# Reading a Nanobody Interface, One Mutation at a Time

A tryptophan near the start of the target is the landmark of this site: a broad, greasy ring on the first helix, beside a short strand. The target is the Hpt domain-containing protein from Candidatus Kryptonium thompsoni; Hpt domains typically relay phosphoryl groups in bacterial signalling.

Target sequence: MGDIPADEWKKLIKFFIDTAEEKVNQMKKALETKDLKVIQLYAHQLKGSGEAFGFQEITEISELIEQKCILDSCSDDELCKMIQKLSDTIEKFKSRYIN

The binder is a nanobody, numbered sequentially along the chain shown.

Starting binder sequence: DVQLVESGGGLVHPGGSLRLSCAASGRTSSITEVGWFRQAPGKDREFVAAIMWSLRISYYADSVQGRFTISRDNDKNSVYLQMNSLKPEDTAVYYCAAATRGPTDGTPDNFDYWGRGTQVTVSS

A model of the two together, with the target as the first chain:
Amino acid sequence: MGDIPADEWKKLIKFFIDTAEEKVNQMKKALETKDLKVIQLYAHQLKGSGEAFGFQEITEISELIEQKCILDSCSDDELCKMIQKLSDTIEKFKSRYIN
Amino acid sequence: DVQLVESGGGLVHPGGSLRLSCAASGRTSSITEVGWFRQAPGKDREFVAAIMWSLRISYYADSVQGRFTISRDNDKNSVYLQMNSLKPEDTAVYYCAAATRGPTDGTPDNFDYWGRGTQVTVSS
């Protein structure tokens, strides 16, 4: 991804944000049934795509969620809070690019 | 805080080239993106080009694509705008801007720090 037109970069950012929103919604649903494997999968994906598009905050939160799922090392309440923080962060960026 | 100082502006004939520099100082570790904007008399400030700080992804307004190149010096906190094949329509004050809160998609309100600008005049 070297030099690209600004309109194309804008479309890529929007696609990333829309996709991230969908993945977080799936993580929230998976938490209702304590499906840590599904949460881990989406967190892993967001870590990778966040890194690729320069969304450091999304990458960092997603990495933490992934690690907690791998280790099975936090309560459902802690995991819920981390997923909500990721959701809030995605919403913050979504509002930045709508205008 | 981040401070930005532009340099390299001047007067040049159509078809000529200029290289603008933007020197960043202060809390430069917080920078996530640097962009160039320009404002001609009587017009709104418009996006020219930007570079993502750590990813080296660069993006350009249609009006300058293929003529302008944004780049970064790894050893210095400096960003450059190489402007080739200059046209009278490129005449403007050019501003360097830095963002510290992640990608901006070129929207000026999402850049947190601004330089004072450097004049570029393309004239016969």
């Amino acid at each position: 991804m070297g030099d690209i037109p600004a309109d194309e970069w804008k479309k890529l950012i929007k696609f990333f944000i829309d996709t991230a929103e969908e993945k977080v919604n799936q993580m929230k649903k998976a938490l209702e049934t304590k499906d840590l494997k599904v949460i881990q999968l989406y967190a892993h994906q967001l870590k990778g795509s966040g890194e690729a598009f320069g969304f450091q905050e999304i990458t960092e939160i997603s990495e933490l969620i992934e690690q907690k799922c791998i280790l099975d090392s936090c309560s459902d309440d802690e995991l819920c809070k981390m997923i909500q923080k990721l959701s809030d962060t995605i919403e913050k960026f979504k509002s930045r690019y709508i205008n | 805080d981040v401070q930005l100082v532009e340099s390299g502006g001047g007067l040049v004939h159509p078809g000529g080239s200029l290289r603008l520099s933007c020197a960043a100082s202060g809390r430069t570790s917080s920078i996530t993106e640097v962009g160039w904007f320009r404002q001609a008399p009587g017009k709104d400030r418009e996006f020219v080009a930007a570079i993502m700080w750590s990813l080296r992804i660069s993006y350009y307004a249609d009006s300058v694509q293929g003529r302008f190149t944004i780049s970064r010096d790894n050893d210095k906190n400096s960003v450059y705008l190489q402007m080739n094949s200059l046209k009278p329509e490129d005449t403007a004050v050019y501003y360097c801007a830095a963002a510290t809160r992640g990608p901006t998609d070129g929207t000026p309100d999402n850049f947190d720090y601004w330089g004072r600008g450097t004049q570029v005049t393309v004239s016969s």

The landmark is W9. In the starting model, the binder's CDR2 loop covers it with M52, I57 and Y59, while L55 reaches target residues F53 and G54. S58 and Y60 pair with the target's first strand through backbone hydrogen bonds. CDR3 lies across the target's last helix, where R101, G102 and P103 make backbone hydrogen bonds to R96 and D105 rests on K10 and Y97.

Structures and outcomes here are computed, not measured: each verdict on binding reflects how a structure prediction model scored the interface. Each mutant is built on the best design so far.

## P103→Q + T104→M

Can you tell me, please, whether predicted binding gets worse or better with the P103→Q + T104→M mutant? Much worse, most likely, so the starting design stays.

In CDR3, P103 packs on target G54 and F55 and its backbone bonds to R96 and Y97; T104 only grazes Y97. The mutant has no dependable modelled placement, so its new contacts can't be read. Proline is unusually rigid, and losing it may loosen the loop.

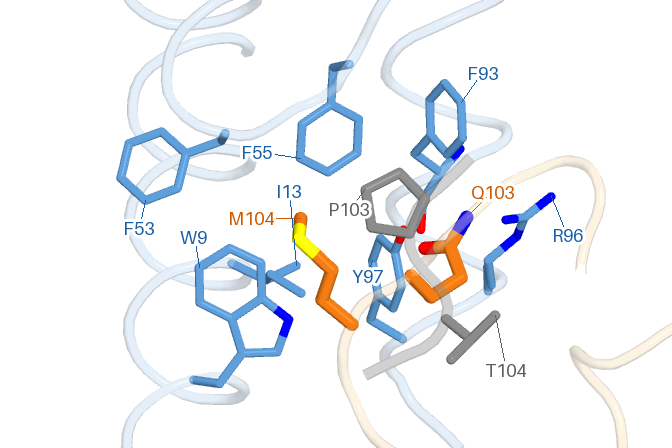
P103→Q and T104→M laid onto the earlier design's pose, with old side chains gray, new ones orange and target residues, including F55, R96 and Y97, blue. Throughout, dashed lines are the polar contacts of just the one model drawn; a bond that most other predictions lack is treated as absent in the text.

## T104→V + D105→E

Would the T104→V + D105→E mutant bind the target weaker than the best design so far, or stronger? Far weaker, most likely, by the model's estimate; neither mutation is kept.

D105 packs on target K10 and Y97, beside T104's light touch on Y97. Again the model can't place the mutant reliably. Glutamate keeps aspartate's charge but is longer, which may not suit this spot.

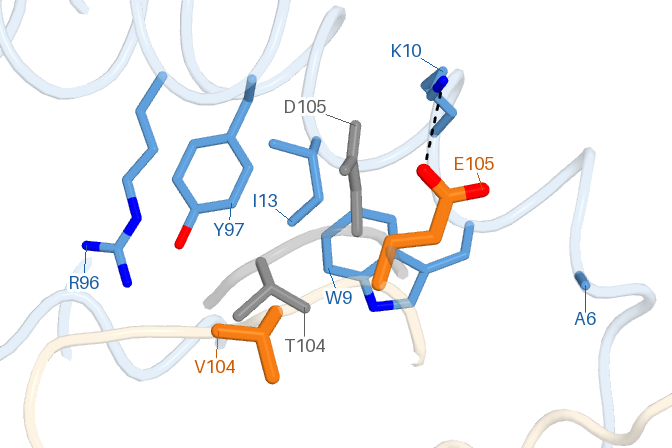
D105→E and T104→V, near target residues K10, R96 and Y97.

## L55→Y + T104→V

Would the L55→Y + T104→V mutant bind the target less well than the best design so far? Yes, much less well, the model predicts, and the starting design still stands.

L55, in CDR2, packs on target F53 and G54. Y55 merely brushes E51 and G54, losing F53. V104 does pick up a backbone hydrogen bond to W9, but that doesn't rescue the pair. Tyrosine's size is a likely problem at 55.

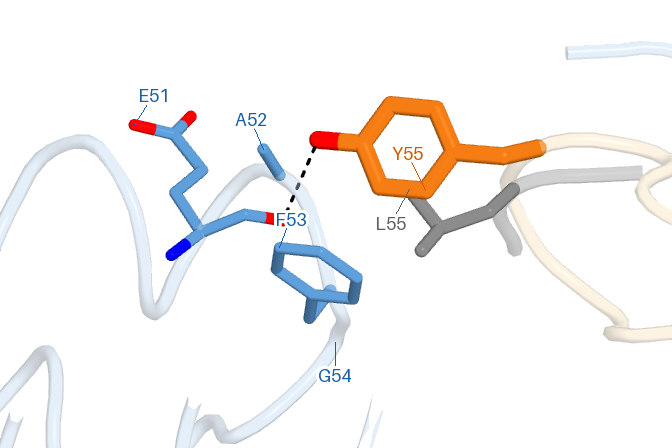
L55→Y, near target residues E51, A52, F53 and G54.

## M52→N + D109→S

Is M52→N + D109→S harmful or helpful? Helpful, apparently: predicted binding improves, and both mutations are carried forward.

M52 packs on W9 from CDR2. N52 still does, and its side chain adds a hydrogen bond to the backbone of target F53. Nearby, L55 now reaches W9 and A52, and I57 reaches I4. Position 109, in CDR3, has no steady target contact before or after. The polar side chain at 52 is therefore the likelier source of the gain, though the two are not separated.

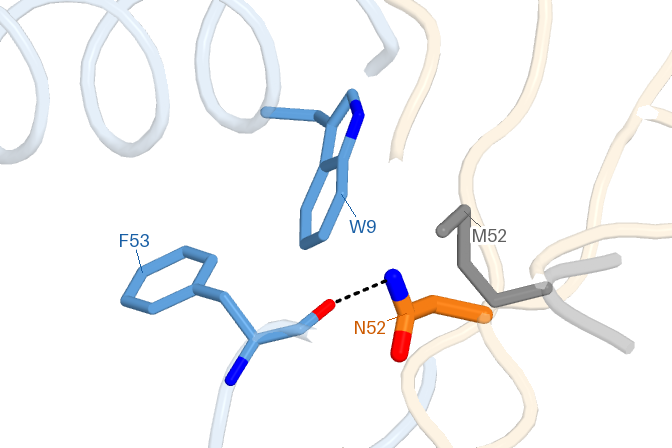
M52→N, near target residues W9 and F53.

## R101→Q + T107→R + N110→E

Does R101→Q + T107→R + N110→E weaken the interaction between the binder and the target? Yes, it weakens the predicted interaction greatly; none of the three is kept.

All sit in CDR3. R101's backbone bonds to target R96, while N110 packs on it. Q101 and E110 only skim that region. R107 gains packing on N99 and side-chain hydrogen bonds to the backbone of R96 and N99, yet the mutant falls. Losing R101's backbone bond may outweigh the new ones.

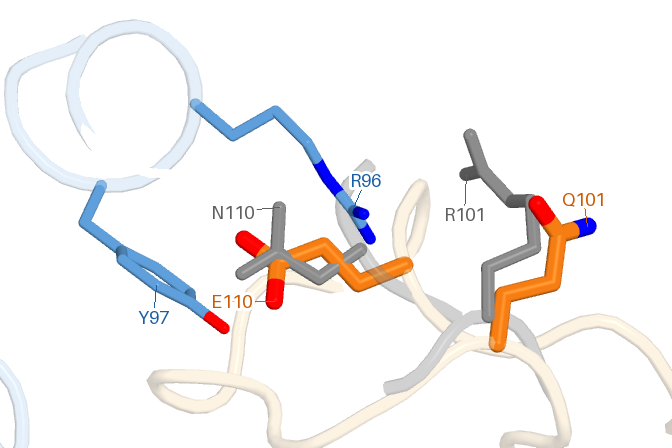
N110→E and R101→Q, near target residues R96 and Y97.

## T32→R + P103→I

Can you tell me, please, whether predicted binding gets worse or better with the T32→R + P103→I mutant? Much worse, most likely, so T32 and P103 remain.

T32, in CDR1, packs on target G54; P103 packs on F53, G54 and F55 and bonds to Y97 through its backbone. The mutant's modelled position is too uncertain to interpret. Isoleucine is greasy but lacks proline's rigidity, which may matter here.

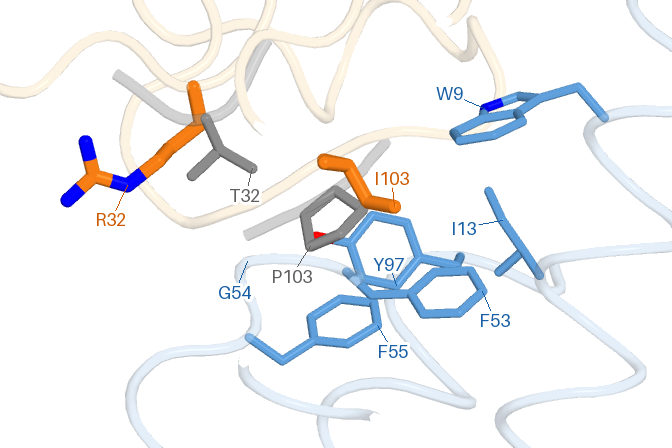
P103→I and T32→R, near target residues F53, G54, F55 and Y97.

## Y59→W + G102→E + D105→V

Would the Y59→W + G102→E + D105→V mutant bind the target weaker than the best design so far, or stronger? Far weaker, most likely, in the model's view; all three are dropped.

W59 keeps Y59's packing on target I4, A6 and W9, and V105 keeps K10 and Y97. E102 even gains a salt bridge with R96. But R101's backbone leaves R96 for target Q56, and framework residue F47 loses A6. Those losses may contribute, but the contacts don't fully explain so large a drop.

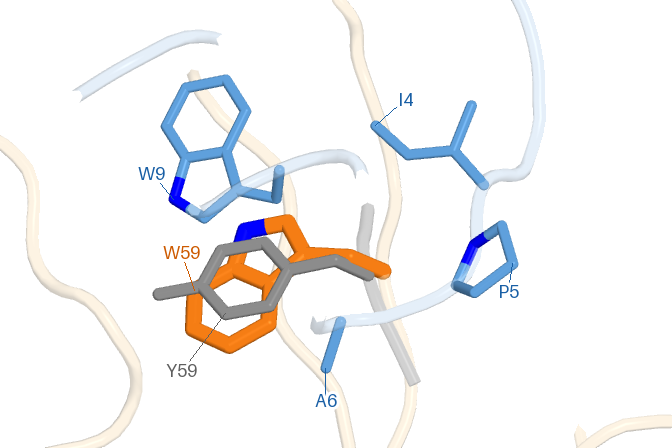
Y59→W, near target residues I4, P5, A6 and W9.

## E33→D + T107→S

Would the E33→D + T107→S mutant bind the target less well than the best design so far? No, it would bind better, the model predicts, and both mutations are carried forward.

In CDR1, residue 33 skims W9 as either acid. In CDR3, T107 has no steady contact, and S107 just grazes target N99. Such small changes don't explain the gain.

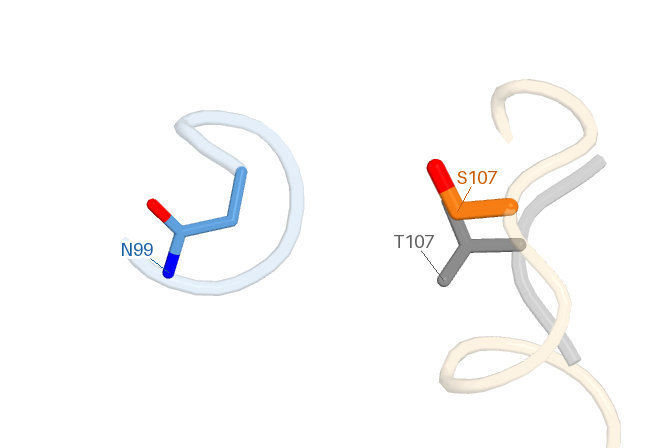
T107→S, near target residue N99.

## I57→H + N110→Q

Is I57→H + N110→Q harmful or helpful? Harmful, apparently: predicted binding is plainly worse, and neither is kept.

I57, in CDR2, packs on target M1, I4 and W9; H57 keeps only W9, and N52 and L55 lose their packing there too. Q110 holds N110's contacts with R96 and Y97 and adds a side-chain hydrogen bond to R96's backbone. The likelier weak point is histidine, which is more polar than isoleucine in a greasy pocket.

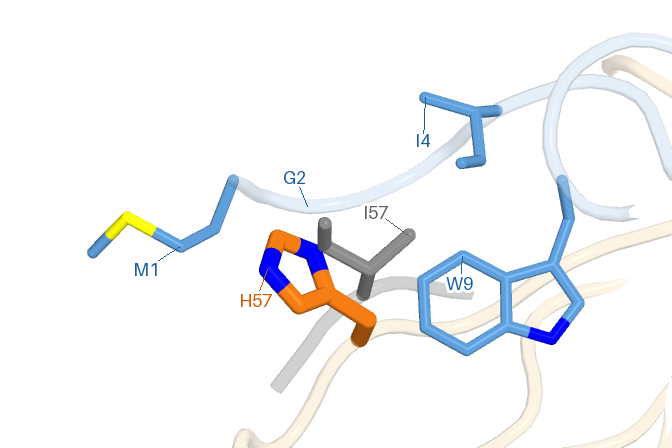
I57→H, near target residues M1, G2, I4 and W9.

## N52→D + S54→N + Y59→L

Does N52→D + S54→N + Y59→L weaken the interaction between the binder and the target? Yes, very much so in the prediction, and the best design so far is unchanged.

These CDR2 residues span the site: N52 packs on W9 and bonds to F53's backbone, S54 lightly touches the stretch from E51 to G54, and Y59 packs on A6 and W9. No trustworthy pose emerges for the mutant. Aspartate brings a negative charge to 52, which may fit poorly against W9.

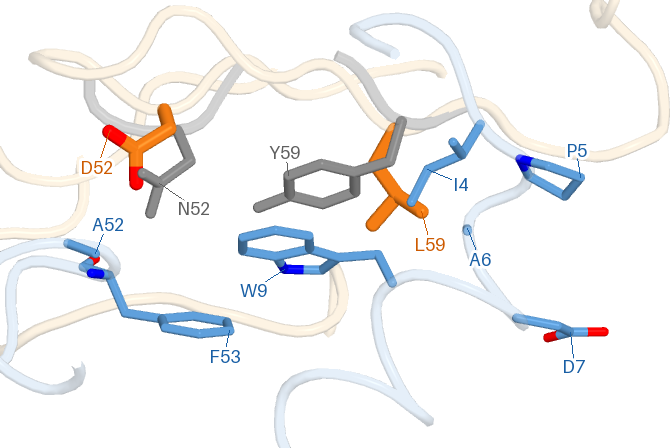
Y59→L and N52→D laid onto the earlier design's pose, near target residues A6, W9 and F53.

## S58→T + T104→V

Can you tell me, please, whether predicted binding gets worse or better with the S58→T + T104→V mutant? Much worse, most likely; S58 and T104 stay.

S58 pairs with target G2 and I4 through its backbone. T58 keeps I4 and gains a hydrogen bond to D3, but loses G2. V104 keeps T104's backbone bond to W9. Meanwhile G102, P103 and N110 all lose backbone bonds to R96, a loss that could account for much of the drop.

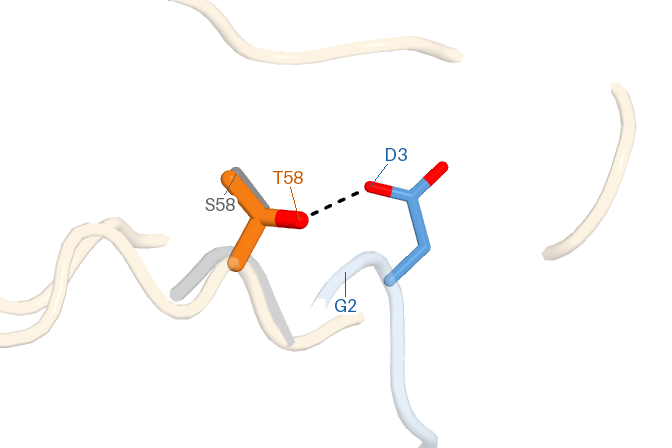
S58→T, near target residues G2 and D3.

## S54→Y + S58→L

Would the S54→Y + S58→L mutant bind the target weaker than the best design so far, or stronger? Far weaker, most likely, according to the model; both serines remain.

S54 sits lightly against target E51, A52, F53 and G54, and S58 holds the strand at G2 and I4. The model gives no clear position for the mutant. Tyrosine is far larger than serine and may crowd the close approach at 54.

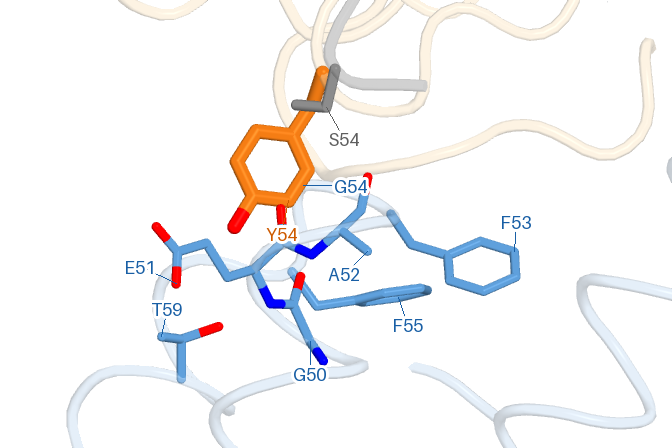
S54→Y laid onto the earlier design's pose, near target residues E51, A52, F53 and G54.

## N52→R + T104→V

Would the N52→R + T104→V mutant bind the target less well than the best design so far? Yes, far less well, the model predicts, so N52 and T104 are retained.

N52 packs on W9 and bonds to F53's backbone; T104's backbone bonds to W9. With both changed, the modelled arrangement is unreliable. Arginine is longer than asparagine and charged, so it may not fill the same role.

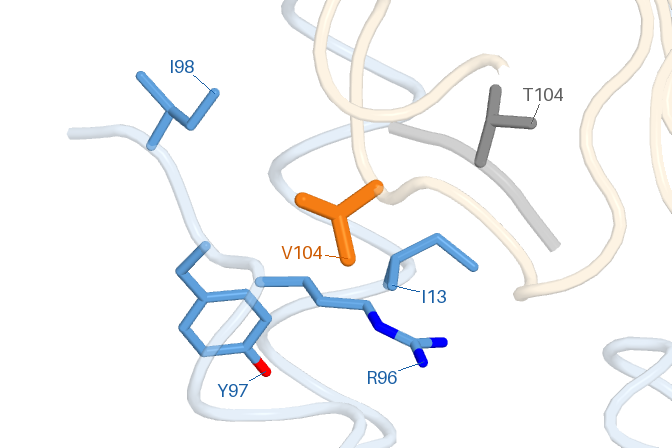
T104→V, near target residues I13, R96, Y97 and I98.

## S54→I + A99→V + D105→T

Is S54→I + A99→V + D105→T harmful or helpful? Very harmful, apparently, on the predicted score; none is kept.

I54 packs on target G54, V99 skims R96 just as A99 does, and T105 keeps K10 and Y97 while adding I13. Locally that looks sound. However, G102 and P103 lose their backbone bonds to R96, which may be part of the cost.

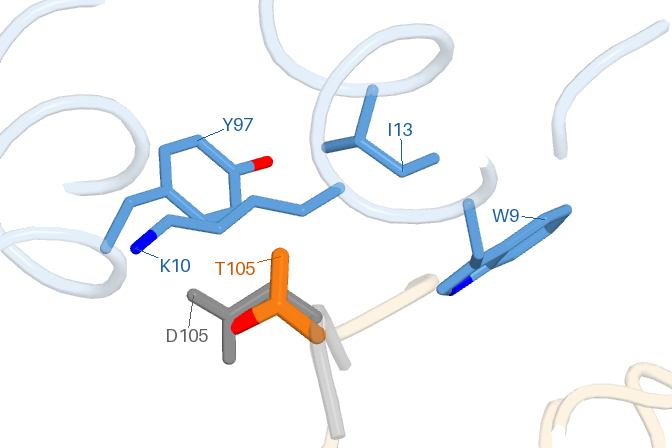
D105→T, near target residues W9, K10, I13 and Y97.

## S54→P + L55→A + S107→Y

Does S54→P + L55→A + S107→Y weaken the interaction between the binder and the target? No, the predicted interaction tightens, and all three mutations are carried forward.

P54 packs on target F53 and G54, where S54 only brushed them. A55 gives up W9 but keeps F53 and pairs with A52 through its backbone. In CDR3, Y107 packs on N99, and in CDR1 T32 now packs on G54. P103 loses its bond to R96 and D105 its packing on K10. Alanine's small size may allow the closer backbone approach, but the credit can't be divided.

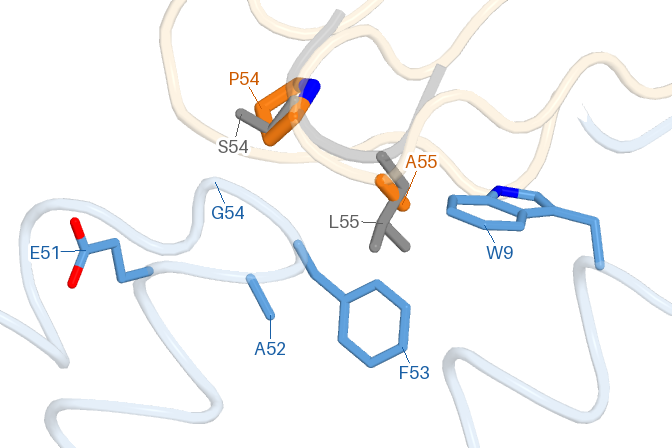
L55→A and S54→P, near target residues W9, A52, F53 and G54.

## T32→D + Y59→R + T104→I

Can you tell me, please, whether predicted binding gets worse or better with the T32→D + Y59→R + T104→I mutant? Much worse, most likely, and all three original residues stay.

T32 packs on target G54, Y59 on A6 and W9, and T104's backbone bonds to W9. The mutant can't be placed with confidence. Arginine puts a positive charge against the greasy A6 and W9, a plausible handicap.

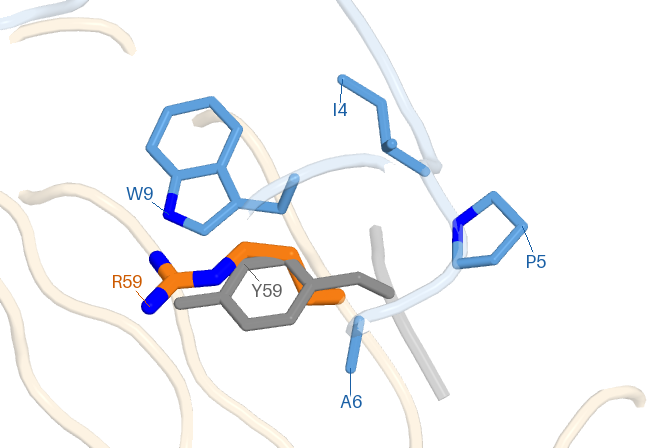
Y59→R, near target residues I4, P5, A6 and W9.

## P103→K + Y107→L

Would the P103→K + Y107→L mutant bind the target weaker than the best design so far, or stronger? Far weaker, most likely, by the model's reckoning; P103 and Y107 stay.

P103 packs on target G54 and F55; K103 instead sits near R96, another positive charge. L107 loses Y107's packing on N99, R101 its backbone bond to R96, and A55 its packing on F53. Y59 gains I4 and T104 a backbone bond to Y97. Repulsion between K103 and R96 probably contributes.

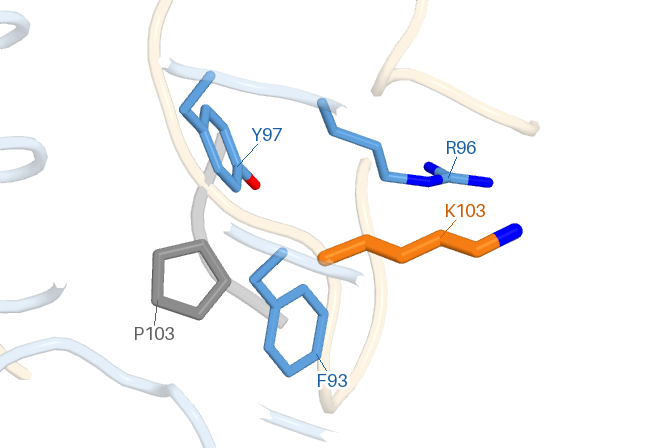
P103→K, with the old binder laid onto the new pose, near target residues F93, R96 and Y97.

## I51→N + I57→V

Would the I51→N + I57→V mutant bind the target less well than the best design so far? No, about as well, the model predicts; with no gain to keep, the best design so far stays.

Residue 51, in CDR2, has no steady target contact either way. V57 keeps I57's packing on I4 and W9 and adds M1, while A55 loses F53. Valine is greasy like isoleucine, which may be why little changes.

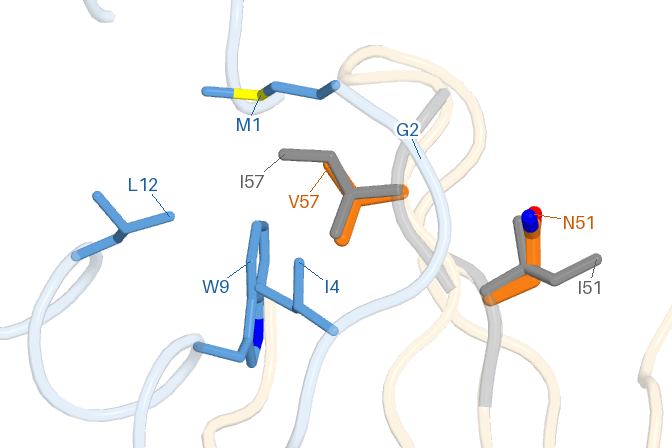
I57→V and I51→N, near target residues M1, I4 and W9.

## The best design

The overall best is the S54→P + L55→A + S107→Y mutant. Relative to the start it carries E33→D, M52→N, S54→P, L55→A, T107→Y and D109→S, and its predicted binding is far better.

Final binder sequence: DVQLVESGGGLVHPGGSLRLSCAASGRTSSITDVGWFRQAPGKDREFVAAINWPARISYYADSVQGRFTISRDNDKNSVYLQMNSLKPEDTAVYYCAAATRGPTDGYPSNFDYWGRGTQVTVSS

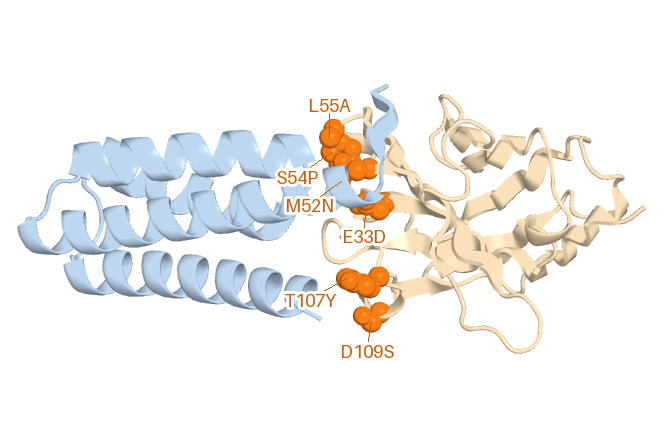
The whole final complex, with the target pale blue, the binder pale orange and the side chains that differ from the start shown as orange spheres.

## What this target wants from a binder

Around W9, the predictions favor a neutral, polar N52 that both packs and hydrogen-bonds; mutants with D or R there fare far worse, though always with other changes. Position 57 wants a greasy side chain: V serves about as well as I, while H appears in a weaker mutant. Keep Y59, since every mutant with W, L or R there falls far behind.

Against F53 and G54, the favored pair is P54 with a small A55. Avoid Y at either position. S58 is best left alone, its backbone pairing with the target's strand.

Along the last helix, keep P103: Q, I and K all appear in much weaker mutants. T104 and D105 also look best unchanged, though neither was tested alone. Protect R101's backbone bond to R96, because each mutant that loses it drops sharply. At 107, Y can pack on N99.

The broader lesson is that a new contact, even a salt bridge, doesn't guarantee a better prediction if the backbone bonds around it are lost. These remain predictions, and only experiment can show whether any of these designs binds.